The target is a T9SS type A sorting domain-containing protein from Lewinellaceae.

Target sequence: MNVFPNPSDGRLNLVFPEGFEGGYLVRDLQGREIHKSGIISGSGPFEADLQELRSGVYFIQAVDEVTGKAYSAKFLIK

Starting nanobody, numbered sequentially along its chain: QVQLQESGGGLVQAGGSLRLSCAASGSTLSIFIIGWYRQAPGKEREQVAGINRVGGTYYADSVKGRFTISRDNDTVYLQMNSLKPEDTAVYYCAAYLIRRGRNFGWDDYWGQGTQVTVSS

Modelled complex:
Amino acid sequence: MNVFPNPSDGRLNLVFPEGFEGGYLVRDLQGREIHKSGIISGSGPFEADLQELRSGVYFIQAVDEVTGKAYSAKFLIK
Amino acid sequence: QVQLQESGGGLVQAGGSLRLSCAASGSTLSIFIIGWYRQAPGKEREQVAGINRVGGTYYADSVKGRFTISRDNDTVYLQMNSLKPEDTAVYYCAAYLIRRGRNFGWDDYWGQGTQVTVSS
């Protein structure tokens, strides 16, 4: 899973390996779910609009239902 | 509340084998996606294997061909063969309960870990 740009102004792109089926969550440092995807299929790119979030460090997490692979990435909103 | 319990860790010589088990209290594991993770001292936790609800699998490159994840309704296993000193870590079972609605989500549950030590 690639997440860009990093740092971001709140607009993100996510790219997964081919054959991804599942979804993603965005969490703050306290572990609160700030944003959730719908059900997504394929590699992307998938866009997330997080421009209303405050500057800071966030985590994006995903689970692939086909393989059971979990992803985690840290990103910065400036 | 789902609680996970790992078992099967221990001390083994290089080249040896161990089989880890993960079971849930008060539930079967049949509805969960399961991952095995490990964390060595001073290193980030990494996922070494995963298995979906119907038997689809993932393996980290560092363990491919040596580790095998499998499941039945009650238990998920990690068979670890050809163990190396680099495999020394605390191994964790994680279970993901996928929630499907307008949004994609999950609840995740973690065991307390089991120590695997591979001596040279």
């Amino acid at each position: 899973m690639n997440v860009f740009p990093n740092p971001s102004d709140g607009r993100l792109n996510l790219v997964f390996p081919e054959g991804f089926e599942g979804g993603y969550l965005v969490r703050d440092l306290q572990g609160r779910e700030i944003h959730k995807s719908g059900i997504i299929s394929g590699s992307g790119p998938f866009e997330a609009d997080l421009q209303e979030l405050r500057s800071g460090v966030y985590f994006i997490q995903a689970v692939d239902e086909v393989t059971g692979k979990a992803y985690s990435a840290k990103f910065l909103i400036k | 509340q789902v609680q996970l319990q790992e078992s099967g860790g221990g001390l083994v010589q290089a080249g040896g084998s161990l089989r880890l088990s993960c079971a849930a209290s008060g539930s079967t594991l049949s509805i969960f996606i399961i991952g095995w993770y490990r964390q060595a001292p001073g290193k980030e936790r990494e996922q070494v294997a995963g298995i979906n609800r119907v038997g689809g699998t993932y393996y980290a490159d560092s363990v491919k061909g040596r580790f095998t994840i499998s499941r039945d309704n009650d238990t998920v296993y990690l068979q670890m063969n050809s163990l190396k000193p680099e495999d020394t870590a605390v191994y964790y079972c994680a279970a993901y309960l996928i929630r499907r609605g307008r949004n994609f989500g999950w609840d995740d549950y973690w065991g307390q870990g089991t120590q695997v030590t591979v001596s040279s």

All structures and changes in binding described here come from computation, not experiment.

## Mutant 1: Y58→R, D108→G

This pair makes a far poorer predicted binder. In the starting nanobody, Y58 of CDR2 shares a backbone hydrogen bond with target T67 and rests against T67 and K69, while D108 of CDR3 only grazes target R27. The mutant cannot be placed reliably, but trading a ring for a positive charge beside target K69 is a plausible problem.

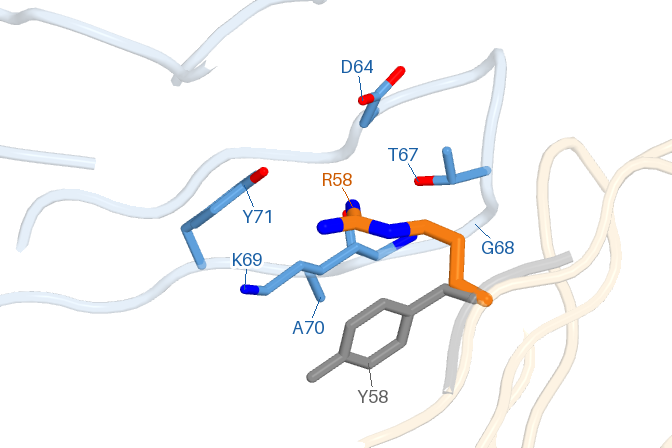
Y58→R on the earlier pose near target T67 and K69, with the old side chain gray, the new one orange and target residues blue. These views use one predicted model apiece and draw its polar contacts as dashes; the discussion ignores those that don't recur across predictions.

## Mutant 2: N52→Y, I98→A, D108→N

Predicted affinity decreases sharply. Binder N52 in CDR2 normally hydrogen-bonds to the backbone of target E65 and V66, and binder I98 leans on E65. Tyrosine may crowd that target loop and alanine may fall short of it, though no dependable pose emerges to show either.

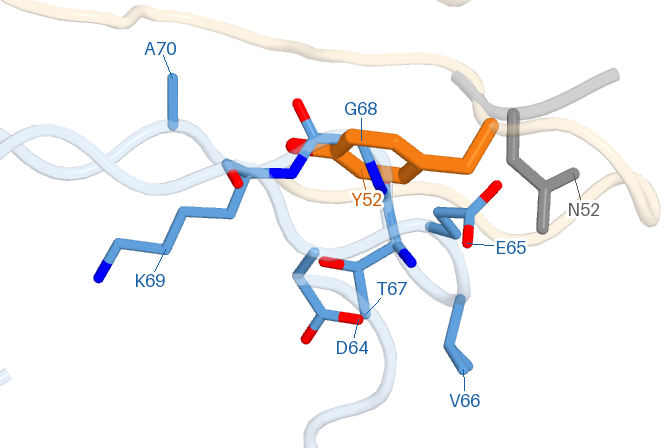
N52→Y on the earlier pose, beside target E65, V66 and T67.

## Mutant 3: N52→S, F104→G

This mutant is predicted to bind better and becomes the incumbent, the design that subsequent substitutions build on. Serine keeps the hydrogen bond to target V66 but drops the one to E65. In CDR3, glycine gives up the packing of F104 against target G22, G23 and E65, along with its backbone bond to S37.

The compensation may lie elsewhere: binder D108 gains a salt bridge with target R27, binder I33 reaches target V63, and binder R99 no longer sits near the like charge of target K36.

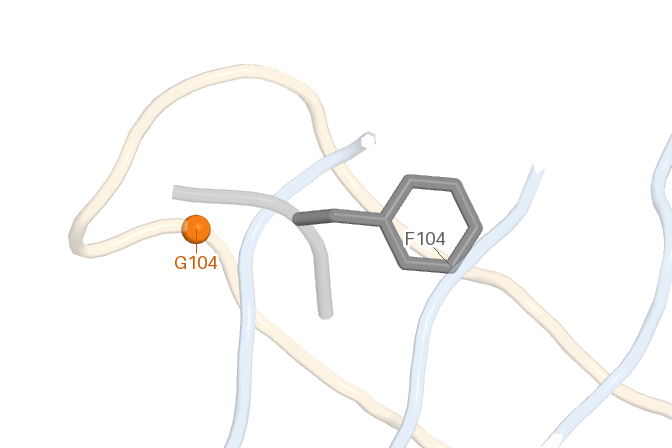
F104→G, with the old binder laid onto the new pose.

## Mutant 4: I34→V, W106→F, D108→E

Predicted binding is improved, and all three are kept. Binder F106 covers nearly the same strand surface as tryptophan, target G23 to L25 and Q61 to V63, losing only K36. The longer E108 retains the salt bridge with target R27, adds a hydrogen bond to Q61 and avoids the negative charge of E33, which may explain the gain. Binder position 34 makes no lasting contact either way.

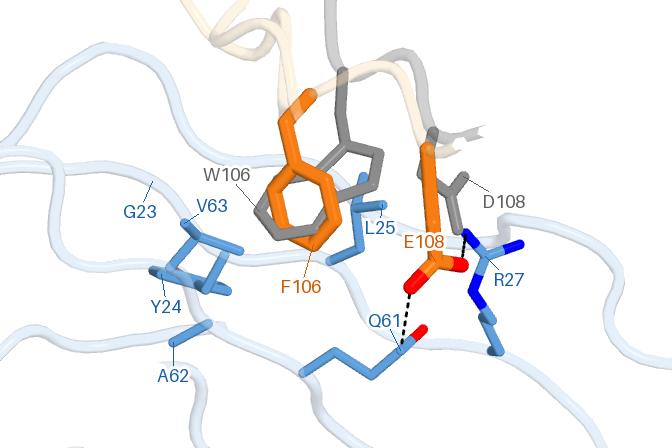
W106→F and D108→E with target L25, R27, Q61 and V63.

## Mutant 5: Y96→L, F106→Y

These CDR3 substitutions are computed to be strongly unfavorable. Leucine still touches target V63, but Y106 loses target G23, and binder E108 loses its bond to target Q61. The added hydroxyl may fit this patch poorly, or the ring of binder Y96 may help position its neighbors.

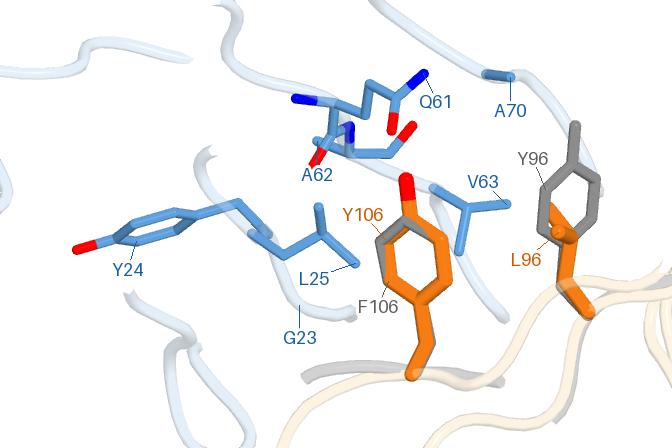
F106→Y and Y96→L against target G23, L25, Q61 and V63.

## Mutant 6: I31→R, G101→S

Predicted affinity increases, making this the incumbent. Neither R31 in CDR1 nor S101 in CDR3 holds a steady contact, and the old glycine only brushed target G38. Binder I98 even loses its packing against target I39, so the contacts do not explain the gain.

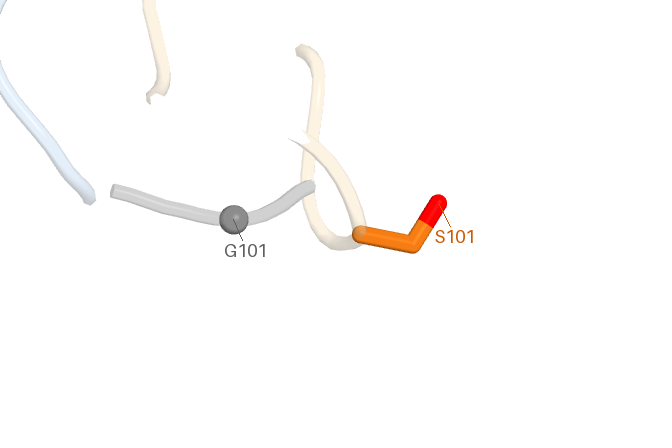
G101→S, with the previous binder superimposed on the new pose.

## Mutant 7: V54→G, G104→Y

Predicted binding is essentially unchanged, and the incumbent stays. Where glycine made only glancing contact, Y104 lies against target G22, G23 and Y24 and forms a backbone bond with S37. However, binder I98, F106 and G105 lose their contacts with target G22, G23 and S37, respectively, so the ring seems to take over work its neighbors already do. Binder position 54 stays out of contact.

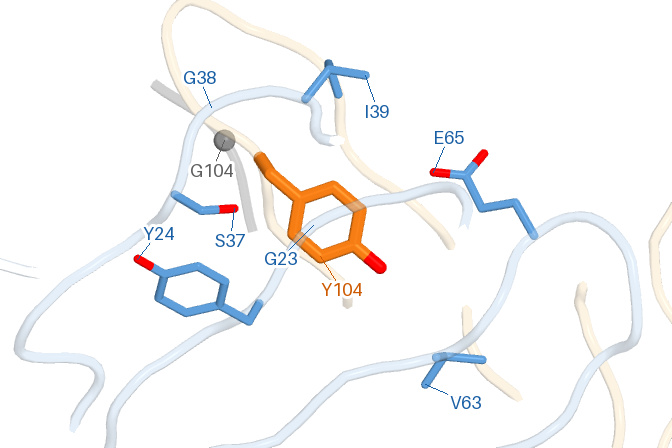
G104→Y near target G23, Y24 and S37.

## Mutant 8: N103→L, G105→Q

The pair is predicted to bind far worse. Binder G105 has a backbone hydrogen bond with target S37, which glutamine hardly reaches, and L103 loses asparagine's faint contact with target K36 and S37. Glycine permits backbone angles that other residues resist, and CDR3 may need that freedom here.

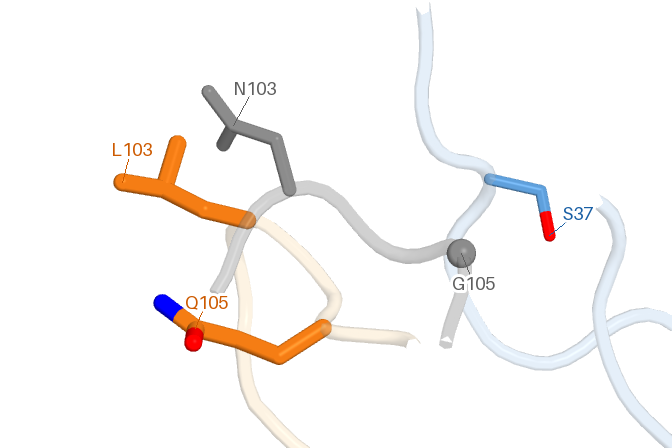
G105→Q and N103→L near target S37, with the old binder laid onto the new pose.

## Mutant 9: V54→D, R99→K

The result is a better predicted binder, and both substitutions carry forward. Binder position 54 still has no stable contact, and K99 skims target I39 just as arginine did. Binder F106 loses touch with target A62, leaving no evident reason for the improvement.

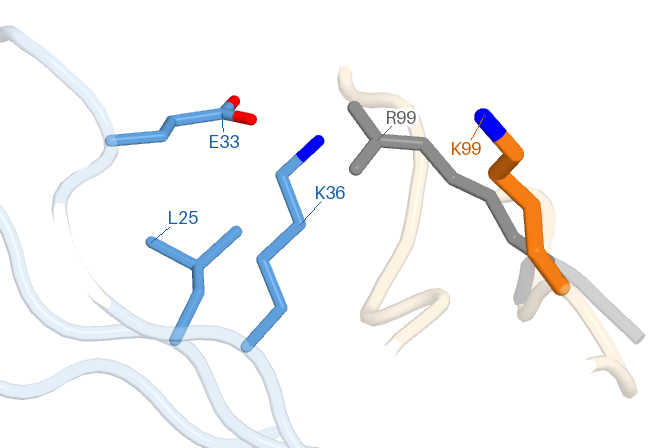
R99→K with target L25, E33 and K36.

## Mutant 10: I33→P, S52→D

Predicted binding is greatly reduced, with no trustworthy pose. In the incumbent, I33 of CDR1 sits against target V63, E65 and G68, and S52 bonds to the backbone of target V66. Proline could distort the binder's backbone, while aspartate would bring a negative charge toward the target's acidic D64 and E65.

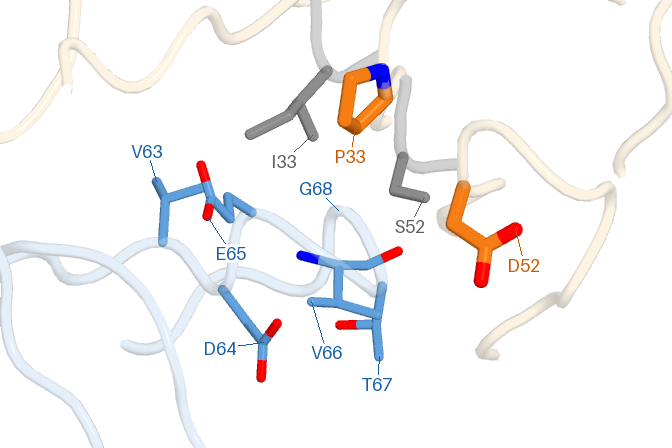
S52→D and I33→P beside target V63 through G68.

## Mutant 11: S52→N, N103→Y

This combination is computed to be unfavorable. Restoring binder N52 recovers the hydrogen bond to the backbone of target E65, while Y103 remains as peripheral as asparagine, near target K36 to G38. The contacts offer no clear cause, but they show that an extra hydrogen bond need not raise predicted affinity.

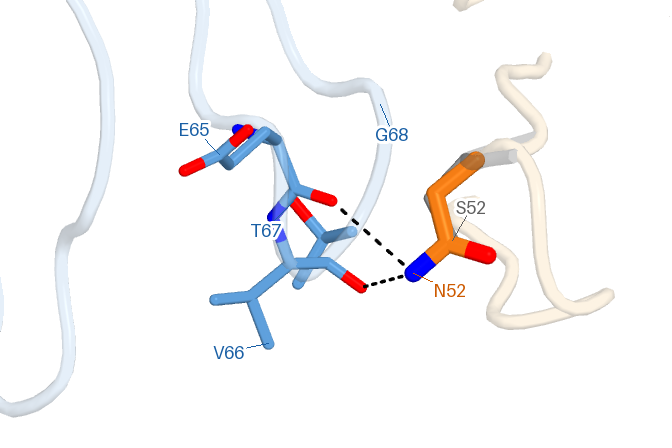
S52→N next to target E65 and V66.

## Mutant 12: I51→Y, R100→N

Predicted affinity decreases. Binder R100 both lies against target I39 and forms a salt bridge with E65, whereas the shorter, neutral asparagine keeps only the I39 contact. Binder position 51 scarcely meets target T67 and G68 in either form, so the lost charge pair is the likelier cause.

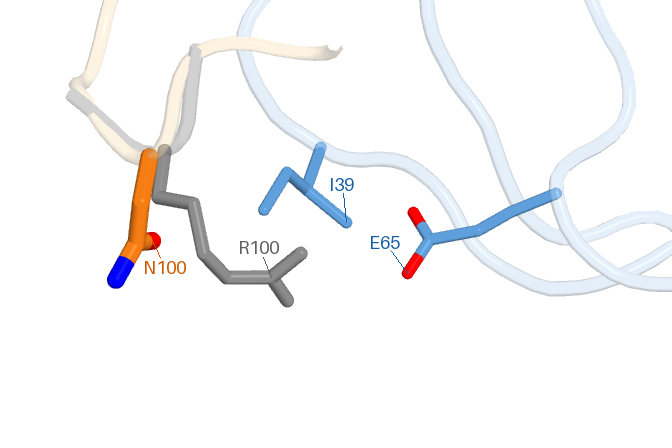
R100→N with target I39 and E65.

## Mutant 13: G50→L, R100→Y, S101→R

Together these give a much poorer predicted binder whose placement is uncertain. Tyrosine cannot replace the salt bridge from binder R100 to target E65. Binder G50 lies just beside target T67 and G68, where leucine may lack room, while binder S101 has only a fleeting contact with target G38 to lose.

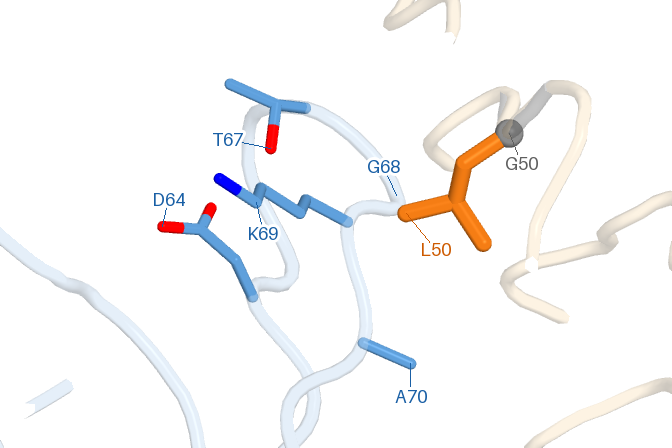
G50→L on the earlier pose, near target T67, G68 and K69.

## Mutant 14: Y58→R, N103→Y, F106→L

This trio is predicted to bind far worse and yields no convincing pose. Binder position 103 is marginal to the interface, but the other substitutions remove two rings: Y58 from target T67 and K69, and F106 from the strands around target L25 and V63. Either loss could be responsible, and Y58→R echoes mutant 1.

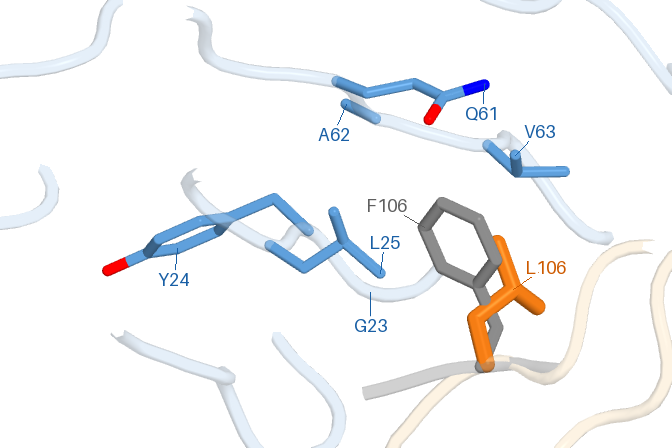
F106→L on the earlier pose, over target L25, Q61 and V63.

## Mutant 15: I33→V, N103→Y

Predicted affinity holds about level, so neither is adopted. Valine, also branched and hydrophobic, preserves the contacts of I33 with target V63, E65 and G68, and binder Y103 again stays at the fringe. Its apparent tolerance here suggests that S52→N is the costly part of mutant 11.

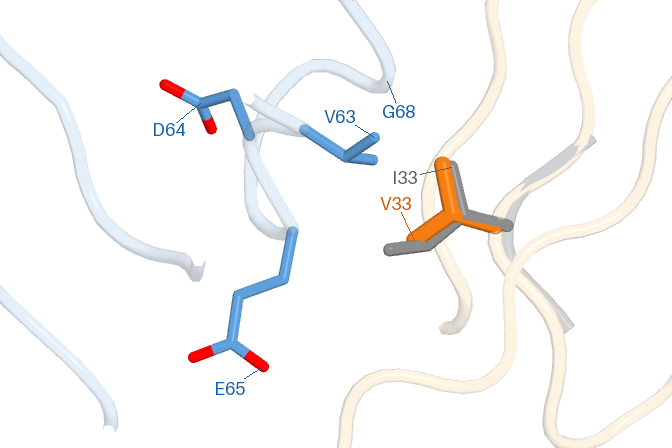
I33→V against target V63, E65 and G68.

## Mutant 16: G56→D, Y96→G

The change is computed to be highly unfavorable, and the complex cannot be modelled with confidence. Glycine removes the binder ring that rests on target V63. Aspartate adds bulk and charge where binder G56 passes close to target V66 and T67. Both could contribute.

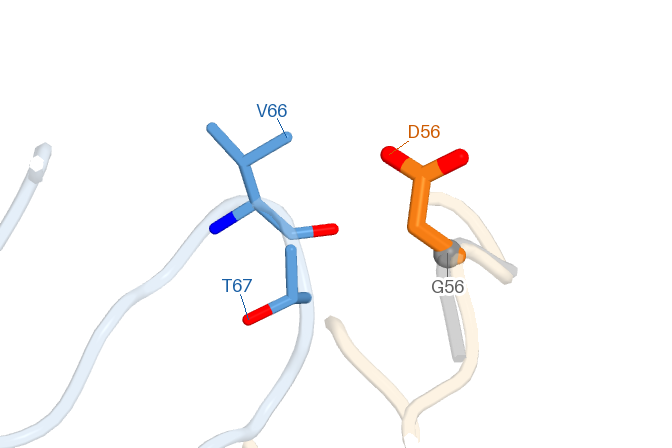
G56→D on the earlier pose, beside target V66 and T67.

## Mutant 17: Y96→K, N103→T, E108→A

Predicted affinity decreases steeply. Binder K96 still meets target V63 and T103 remains peripheral, but alanine loses both of E108's polar links, to target R27 and Q61. Binder G104 also loses a backbone bond to target S37, and F106 slips off target G23 and Y24, suggesting a broader loosening of CDR3.

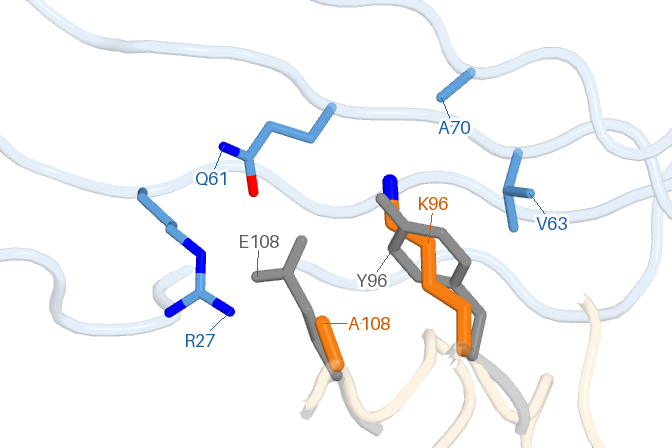
Y96→K and E108→A with target R27, Q61 and V63.

## Mutant 18: Y96→L, N103→Q

Predicted binding is reduced. Leucine maintains contact with target V63, and Q103 gains a backbone hydrogen bond to target K36, but binder G104 and G105 both lose theirs to target S37. Every mutant replacing binder Y96 fares worse, hinting that its ring supports the loop, although it is never changed alone.

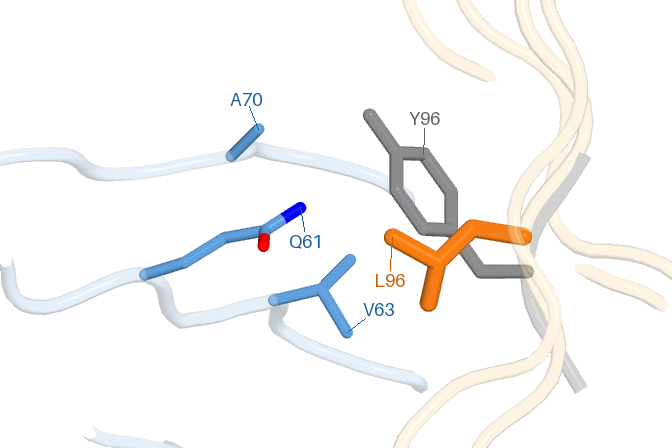
Y96→L near target Q61, V63 and A70.

## What the predictions favor

The best design is mutant 9, a far better predicted binder than the start. It carries I31→R, I34→V, N52→S, V54→D, R99→K, G101→S, F104→G, W106→F and D108→E, and its interface is modelled with confidence.

Final sequence: QVQLQESGGGLVQAGGSLRLSCAASGSTLSRFIVGWYRQAPGKEREQVAGISRDGGTYYADSVKGRFTISRDNDTVYLQMNSLKPEDTAVYYCAAYLIKRSRNGGFDEYWGQGTQVTVSS

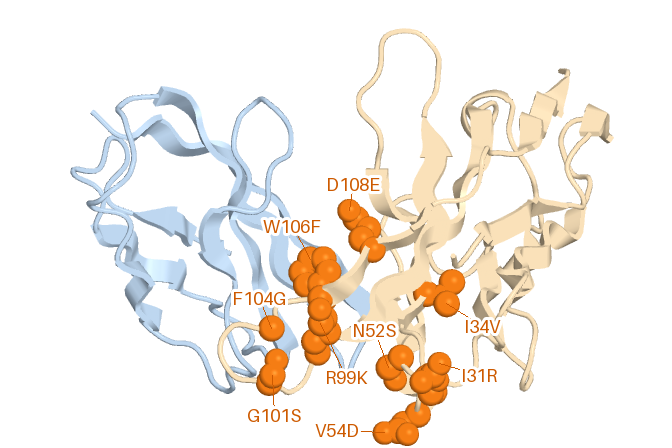
The final complex, with the target pale blue, the binder pale orange and side chains that differ from the start as orange spheres.

Against the target's strands, the predictions favor binder rings: F106 over target G23 to L25, Q61 and V63, and Y96 on V63. Two charged binder residues complement them, E108 pairing with target R27 and Q61, and R100 with target E65. Binder G104 and G105 offer their backbone to target S37, with 104 apparently also accepting tyrosine.

Around the target's E65 to A70 segment, the binder does best with a branched hydrophobic residue at 33, a small polar serine at 52 and tyrosine at 58. Binder I98 adds packing against target G22, I39 and E65, and framework Q47, never varied, bonds to the backbone of target G68 and A70.

Because the substitutions come in groups, individual blame is tentative. Still, the predictions argue against removing the binder's rings at 58, 96 and 106, neutralizing 100 or 108, enlarging the glycines at 50, 56 and 105, or placing proline at 33 or aspartate at 52.